The target is an HMA domain-containing protein from Bifidobacteriaceae.

Target sequence: MNTATLKLDTLTCPSCMLKIEAAARNVPGVDQDTVHVSFANSKVTFRFDEDLTDAQTVAHAIEKVGYPVLSTRTAAQR

Starting antibody Fv, with each chain numbered sequentially: VH: EVQLLESGGGLVRPGGSLRLSCAASEFILSVYRMVWVRQAPGKGLEWVSAILQSSGYTYYADSVKSRFTISRDNSKNTLYLQMNSLRAEDTAVYYCARDDYKRGQPFGLWGRGTLVTVSS VL: QSVLTQPPSVSAAPGQKVAVSCSGSSSNIGLLVVSWYQQLPGTAPKLLIYDNKRASSGIPDRFSGSKSGTSATLGITGLQTGDEADYYCGTFDLSLNADVFGGGTRLTVL

Predicted starting complex, target first:
Amino acid sequence: MNTATLKLDTLTCPSCMLKIEAAARNVPGVDQDTVHVSFANSKVTFRFDEDLTDAQTVAHAIEKVGYPVLSTRTAAQR
Amino acid sequence: EVQLLESGGGLVRPGGSLRLSCAASEFILSVYRMVWVRQAPGKGLEWVSAILQSSGYTYYADSVKSRFTISRDNSKNTLYLQMNSLRAEDTAVYYCARDDYKRGQPFGLWGRGTLVTVSS
Amino acid sequence: QSVLTQPPSVSAAPGQKVAVSCSGSSSNIGLLVVSWYQQLPGTAPKLLIYDNKRASSGIPDRFSGSKSGTSATLGITGLQTGDEADYYCGTFDLSLNADVFGGGTRLTVL
Repeated sequence: MNTATLKLDTLTCPSCMLKIEAAARNVPGVDQDTVHVSFANSKVTFRFDEDLTDAQTVAHAIEKVGYPVLSTRTAAQR
Repeated sequence: EVQLLESGGGLVRPGGSLRLSCAASEFILSVYRMVWVRQAPGKGLEWVSAILQSSGYTYYADSVKSRFTISRDNSKNTLYLQMNSLRAEDTAVYYCARDDYKRGQPFGLWGRGTLVTVSS
Repeated sequence: QSVLTQPPSVSAAPGQKVAVSCSGSSSNIGLLVVSWYQQLPGTAPKLLIYDNKRASSGIPDRFSGSKSGTSATLGITGLQTGDEADYYCGTFDLSLNADVFGGGTRLTVL
């Protein structure tokens, strides 16, 4: 599995975190227990199976629920 | 004033095509998720299509997939819906709407709508 | 049939109160927030409620929203004849990967 970090536009509400988490967890190949939203840093981190999905697919899912993704970064699991 | 204005509706025969336009005033269209929502006469609201804010990624309701294409022209600040292979069930008022979840305004701005009639 | 279920109509007298229900599932209302829209006759829809809060200060505080489990409720108190409209709930559905609306509820003020 790989790890992804998504930088979001500034988060301003508590319900934002729940929607972002739900959208990311819904993508097949995302390790649901690893999805973490940092409100203070406006970042989302998660692990995913690179055979099933990628960071851009998760970024699209988050944008569909209304939260712009400004950048993506991936790293291999060590 | 901040507004959306649809145009391009009309009467068309089954199998025909139309392109709807949605002109945005006093805001930058490409920084928002933009949607088309339709309403058949006497019926409820049905989401049709969306284009994502940054990436310009597009997605569609199953009922219109492969027949309709949403797009935008950022230089004209205008959203489009190209409708091909039109059917009688596509008859509706078509609204464009702006989505701003960041400010708690999901579909917070609507146009007045444009009527599309598909009839023999 | 709508993904979100609303009663087709509700009615009450001026000054009274009414509740409009919206029933969904764990793939929409159960995980995500709900919006409410008012559509006056012959007009475009207007956002009233997002996340159980009035969408703007221009919306009278007699409009309210609540959510429990997979259901949401729009409350309207102090009914006026100008409140006669169709009311729609809306949210995103994660299974369908689409925005969804209820079938609409027509409010009559008798």

All structures and binding effects described here are inferred by computation, and none has been observed experimentally.

Trial 1 makes the heavy-chain mutation Y57V, and the result is inferior by the score to the starting design. Tyr57, in CDR-H2, lies against His60 and Lys64 on a target helix. With valine there, the complex cannot be modelled reliably, so the new contacts are unknown. A short, branched side chain probably cannot cover these two residues as an aromatic ring does. The starting design remains the best design so far.

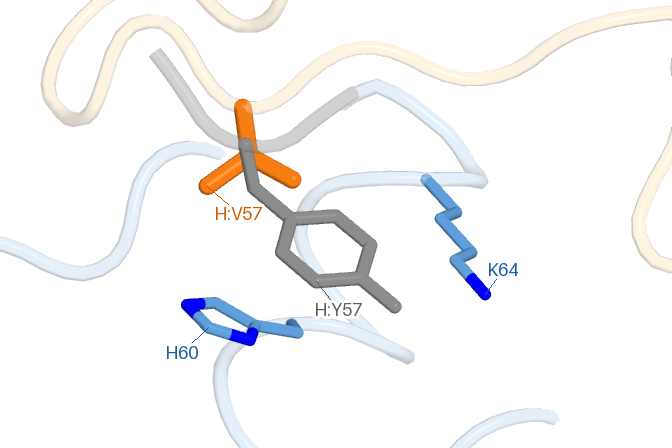
Heavy-chain Y57V beside target His60 and Lys64, with the old side chain in gray, the new one in orange and the target's residues in blue. Throughout, dashed lines are the polar contacts of just the one model drawn; a bond that most other predictions lack is treated as absent in the text.

Trial 2 combines heavy-chain L52N and Y101H, giving a design far inferior by the score. Leu52 in CDR-H2 rests on target His60, Glu63 and Lys64, while Tyr101 in CDR-H3 covers target Val65 and Gly66. The variant has no dependable binding pose. Both mutations make a packing residue more polar, which may weaken two patches at once, but their effects cannot be separated. Neither is kept.

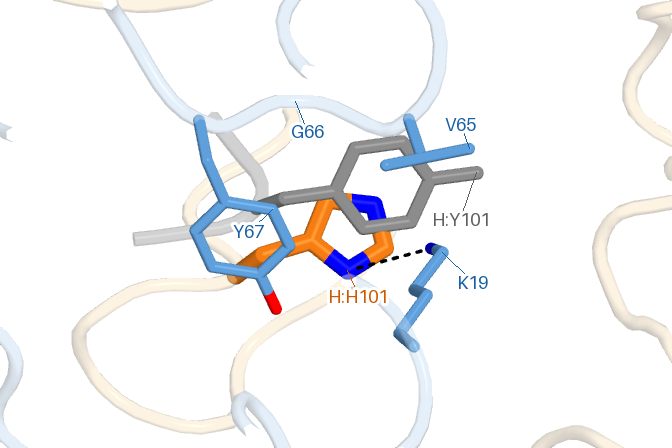
Heavy-chain Y101H with target Lys19, Val65, Gly66 and Tyr67.

In trial 3, heavy-chain S55D proves far superior by the score. The serine in CDR-H2 only grazes target His60 and Glu63, whereas the aspartate forms hydrogen bonds with target Gln56 and His60. Its carboxylate is a good acceptor for amide and imidazole donors, and these bonds appear to outweigh the cost of sitting near the negative charge of Glu63. This variant becomes the best design so far.

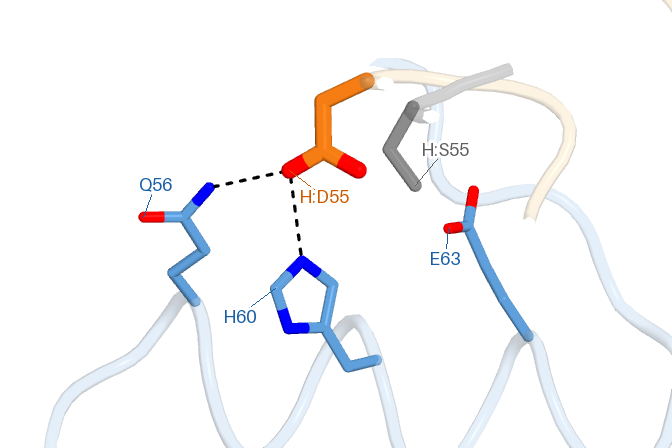
Heavy-chain S55D with target Gln56, His60 and Glu63.

Trial 4 pairs heavy-chain Y57V with light-chain L94R, and by the score it is far inferior to the best design so far. Before the change, Tyr57 contacts target His60. Leu94, in CDR-L3, lies across target Ala22, Ala23 and Asn26, and its backbone hydrogen-bonds to Asn26. No trustworthy pose emerges for the variant. Y57V is already unfavorable alone, and a long, charged arginine may also be a poor match for two small, nonpolar alanines. Both mutations are dropped.

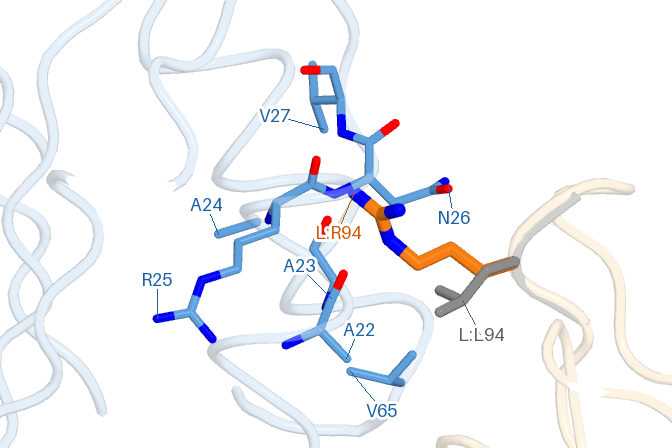
Light-chain L94R, overlaid on the earlier design's pose, near target Ala22, Ala23, Asn26 and Val65.

Trial 5 introduces heavy-chain Y57L and light-chain Y50W, which together are inferior by the score. Leu57 still contacts target His60, but the light-chain framework residue Tyr50 loses its hydrogen bond to target Lys19, and tryptophan makes no stable contact in its place. Elsewhere, light-chain Leu31 gains contact with target Ala22 and heavy-chain Gln53 leaves target Pro68. The loss of either the hydroxyl at 50 or the ring at 57 could account for the result. The trial 3 design stays in place.

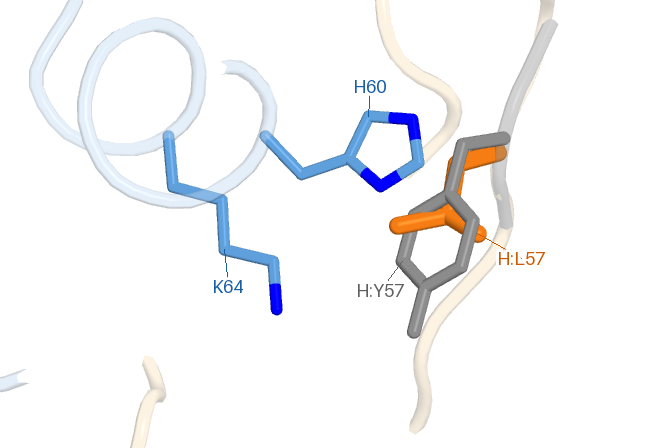
Heavy-chain Y57L with target His60 and Lys64.

Heavy-chain D55S and D100G make up trial 6, and the score rates the pair far inferior. The first undoes trial 3, removing the carboxylate that bonds to target Gln56 and His60. Asp100 has no consistent target contact, though a glycine there could loosen CDR-H3. The variant's placement is too uncertain to read contacts from. The reversal alone might explain the decline, so little is learned about position 100, and both aspartates stay.

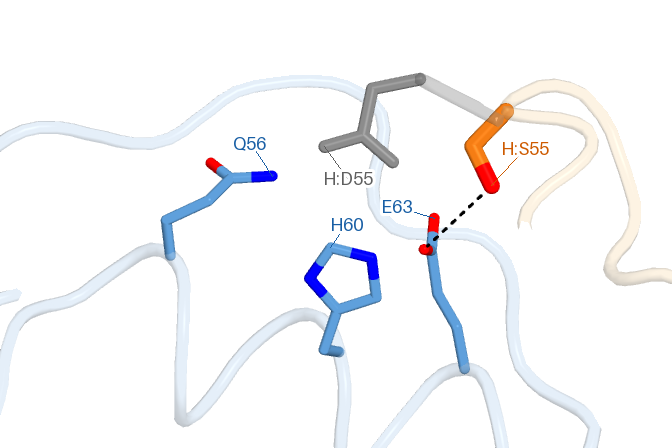
Heavy-chain D55S with target Gln56, His60 and Glu63.

Trial 7 tests heavy-chain D55E with Y101N and comes out inferior by the score. Glu55 preserves the hydrogen bonds to target Gln56 and His60 and is still close to Glu63. Asn101 keeps contact with target Gly66 but trades the tyrosine's packing on Val65 for hydrogen bonds to the Val65 backbone and to target Lys19. In addition, heavy-chain Arg33 contacts target Lys64 and bonds to its backbone, and the backbone of heavy-chain Lys102 bonds to target Thr12.

The extra hydrogen bonds thus bring no net benefit. They may not compensate for the missing ring, or the longer, more flexible glutamate may carry a cost of its own. Neither mutation is retained.

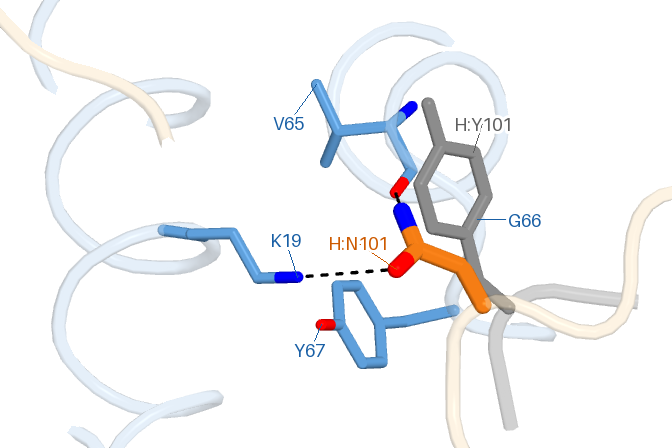
Heavy-chain Y101N with target Lys19, Val65, Gly66 and Tyr67.

With heavy-chain L52I and light-chain L94P, trial 8 is far inferior by the score. Ile52 still touches target His60 and Glu63 but no longer Lys64. Pro94 keeps only its packing against target Asn26, giving up Ala22, Ala23 and the backbone hydrogen bond. Proline has no amide hydrogen and restricts loop shape, either of which could explain the missing bond. Heavy-chain Arg33 again picks up target Lys64, but this apparently cannot offset thinner packing at two sites. Both leucines remain.

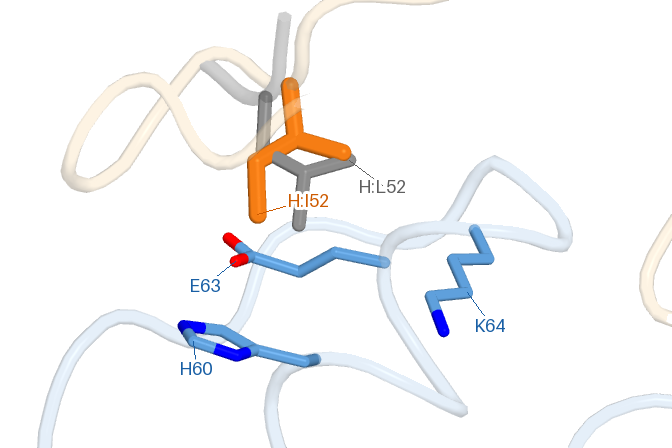
Heavy-chain L52I with target His60, Glu63 and Lys64.

Trial 9 changes two CDR-H3 residues through heavy-chain Q105G and F107R, and the result is superior by the score. Neither position has a lasting target contact before or after, so direct contacts do not explain the gain. Elsewhere, heavy-chain Arg33 forms a hydrogen bond to the backbone of target Lys64, and light-chain Leu31 settles against target Ala22. A subtle change in the loop or in the seating of the two chains is possible, although both contacts also appear in inferior variants. The pair is carried forward in the new best design so far.

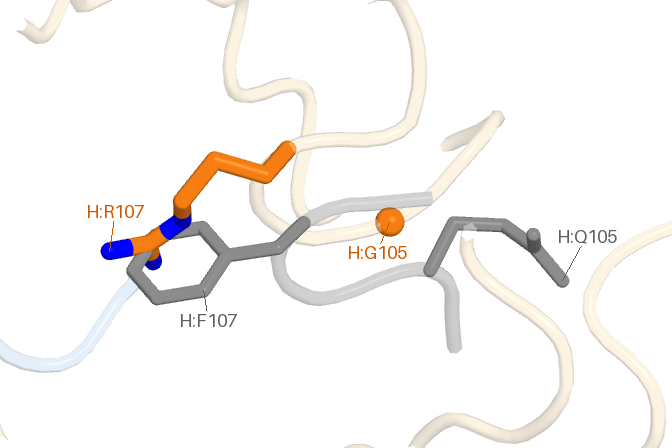
Heavy-chain Q105G and F107R, with no target residue near enough to be drawn.

Trial 10 brings together heavy-chain Y57F and light-chain V33A, and the score places it as superior to the trial 9 design. Phe57 lies on target His60 and Lys64 just as tyrosine does. Set beside the valine and leucine variants, this suggests that the ring matters and the hydroxyl is dispensable. In CDR-L1, Ala33 retains the valine's contact with target Lys19, and light-chain Asp51 gains a salt bridge to that lysine. The smaller side chain may leave room for the charges to pair, though neither mutation is tested alone. Both join the best design so far.

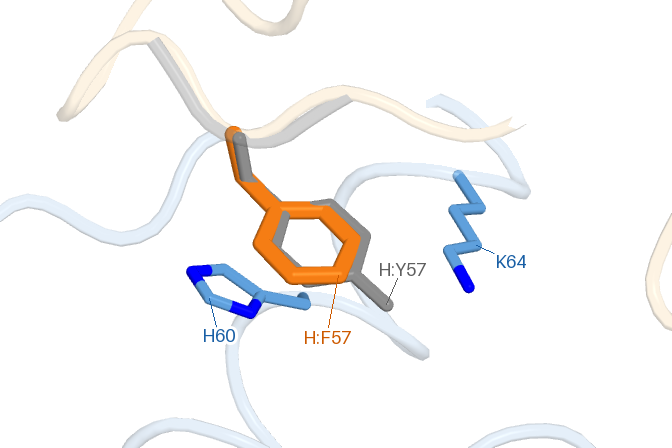
Heavy-chain Y57F with target His60 and Lys64.

In trial 11, heavy-chain S54G and Y101F yield a design that is far inferior by the score. Ser54 in CDR-H2 hydrogen-bonds to target Glu63, and glycine, having no side chain, loses that contact. Phe101 stays on target Gly66 but comes away from Val65, and the antibody shifts on the target. Removing the serine hydroxyl while making the loop more flexible is a plausible cause, but this trial alone cannot assign it. Both mutations are discarded.

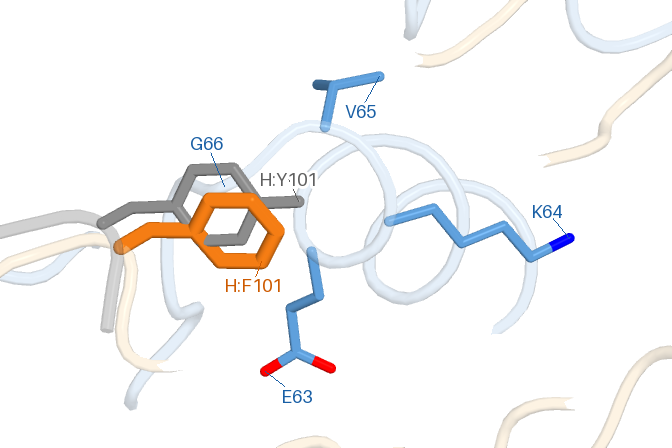
Heavy-chain Y101F with target Glu63, Lys64, Val65 and Gly66.

Trial 12 makes the single heavy-chain mutation Y59M, which is inferior by the score. Methionine, like the CDR-H2 tyrosine it replaces, lies against target Lys64. However, heavy-chain Arg33 loses its bond to the Lys64 backbone, and heavy-chain Leu52 loses contact with target Glu63. A rigid ring may hold this part of the interface in register better than a flexible chain does. Tyr59 is kept.

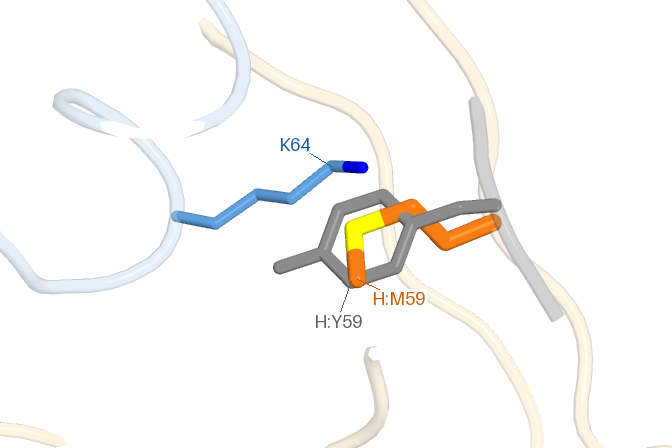
Heavy-chain Y59M with target Lys64.

Light-chain L32P, in trial 13, is inferior by the score to the best design so far. Leu32 in CDR-L1 spans target Lys19 and Val65, linking two helices. Proline instead touches target Ser15 and makes a backbone hydrogen bond to Lys19. In the rest of the light chain, Leu94 gains target Ala23 but loses its packing on Asn26, the Asp51 salt bridge to target Lys19 breaks, and Asn97 no longer bonds to target Lys64. Proline seems to unsettle the fit well beyond its own position, and it is not adopted.

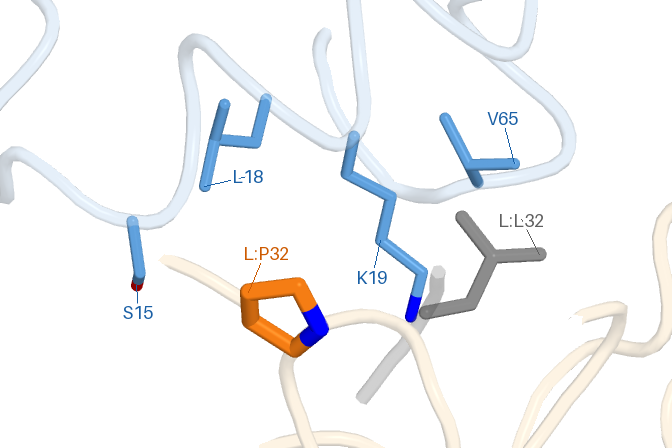
Light-chain L32P with target Ser15, Leu18, Lys19 and Val65.

Trial 14 applies light-chain D51G, and the design is far inferior by the score. Asp51 in CDR-L2 supplies the salt bridge to target Lys19, while glycine makes no persistent contact. Because this is the only mutation, the result points to that charge pair as an important part of the predicted binding, although added backbone flexibility may contribute. The aspartate stays.

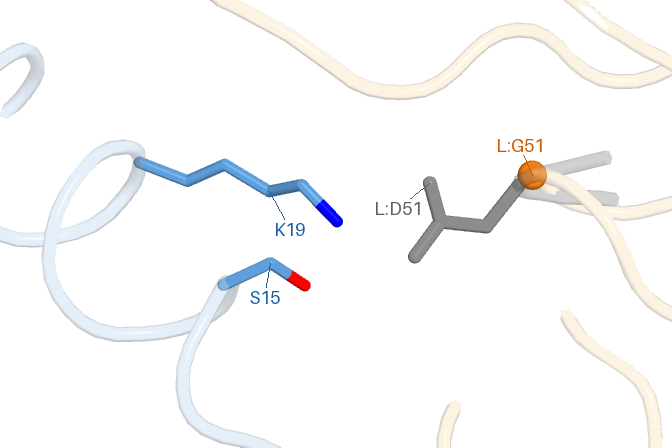
Light-chain D51G with target Ser15 and Lys19.

Trial 15 combines heavy-chain Y101F with light-chain L31I and is about level by the score. Ile31 in CDR-L1 contacts target Ala22 as leucine does, and Phe101 again keeps target Gly66 while losing Val65. Unless the two mutations offset each other, both are tolerated, which makes S54G the likelier source of the large decline in trial 11. The best design so far is unchanged.

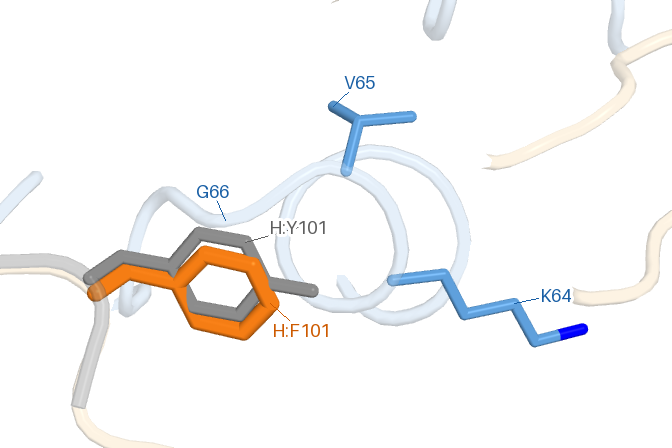
Heavy-chain Y101F with target Lys64, Val65 and Gly66.

The best design overall is that of trial 10, carrying heavy-chain S55D, Y57F, Q105G and F107R with light-chain V33A. It is far superior by the score to the starting design, and its interface is predicted with confidence.

Final sequence: VH: EVQLLESGGGLVRPGGSLRLSCAASEFILSVYRMVWVRQAPGKGLEWVSAILQSDGFTYYADSVKSRFTISRDNSKNTLYLQMNSLRAEDTAVYYCARDDYKRGGPRGLWGRGTLVTVSS VL: QSVLTQPPSVSAAPGQKVAVSCSGSSSNIGLLAVSWYQQLPGTAPKLLIYDNKRASSGIPDRFSGSKSGTSATLGITGLQTGDEADYYCGTFDLSLNADVFGGGTRLTVL

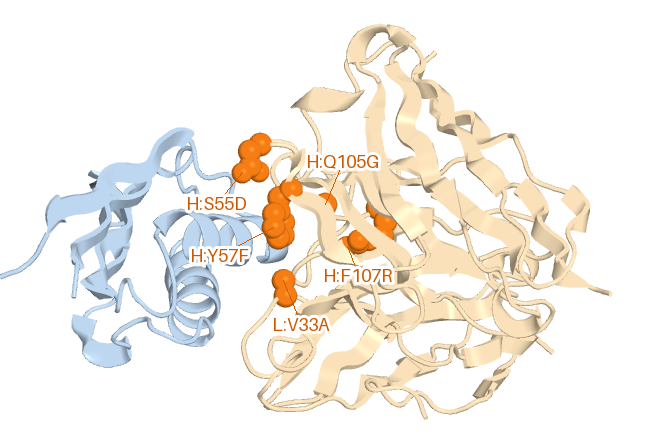
The whole final complex, with the target in pale blue, the binder in pale orange and the side chains that differ from the start as orange spheres.

The predictions favor a binder that grips the target helix from Gln56 to Val65 with both polar and nonpolar side chains. On the heavy chain, that means an aspartate at 55 for target Gln56 and His60, and probably a serine at 54 for Glu63. Leu52 and aromatic rings at 57 and 59 cover target His60, Glu63 and Lys64, and another ring at 101 suits the surface around Gly66. Heavy-chain Arg33 bonds to the target Lys64 backbone and Lys102 pairs with target Asp9, though neither is tested by mutation.

On the light chain, the predictions favor an acidic residue at 51 for target Lys19, with alanine at 33 possibly giving it room. Leucines at 32 and 94 suit target Lys19, Val65 and Asn26, and either leucine or isoleucine appears to serve at 31 against Ala22. The untested light-chain Phe92 and Asn97 add contacts around target Lys64.

The changes to avoid, judging by these predictions, are replacing the interface rings with nonaromatic or smaller polar side chains, putting proline in place of the light-chain leucines at 32 and 94, and removing the side chains that bond to target Lys19, Gln56, His60 and Glu63.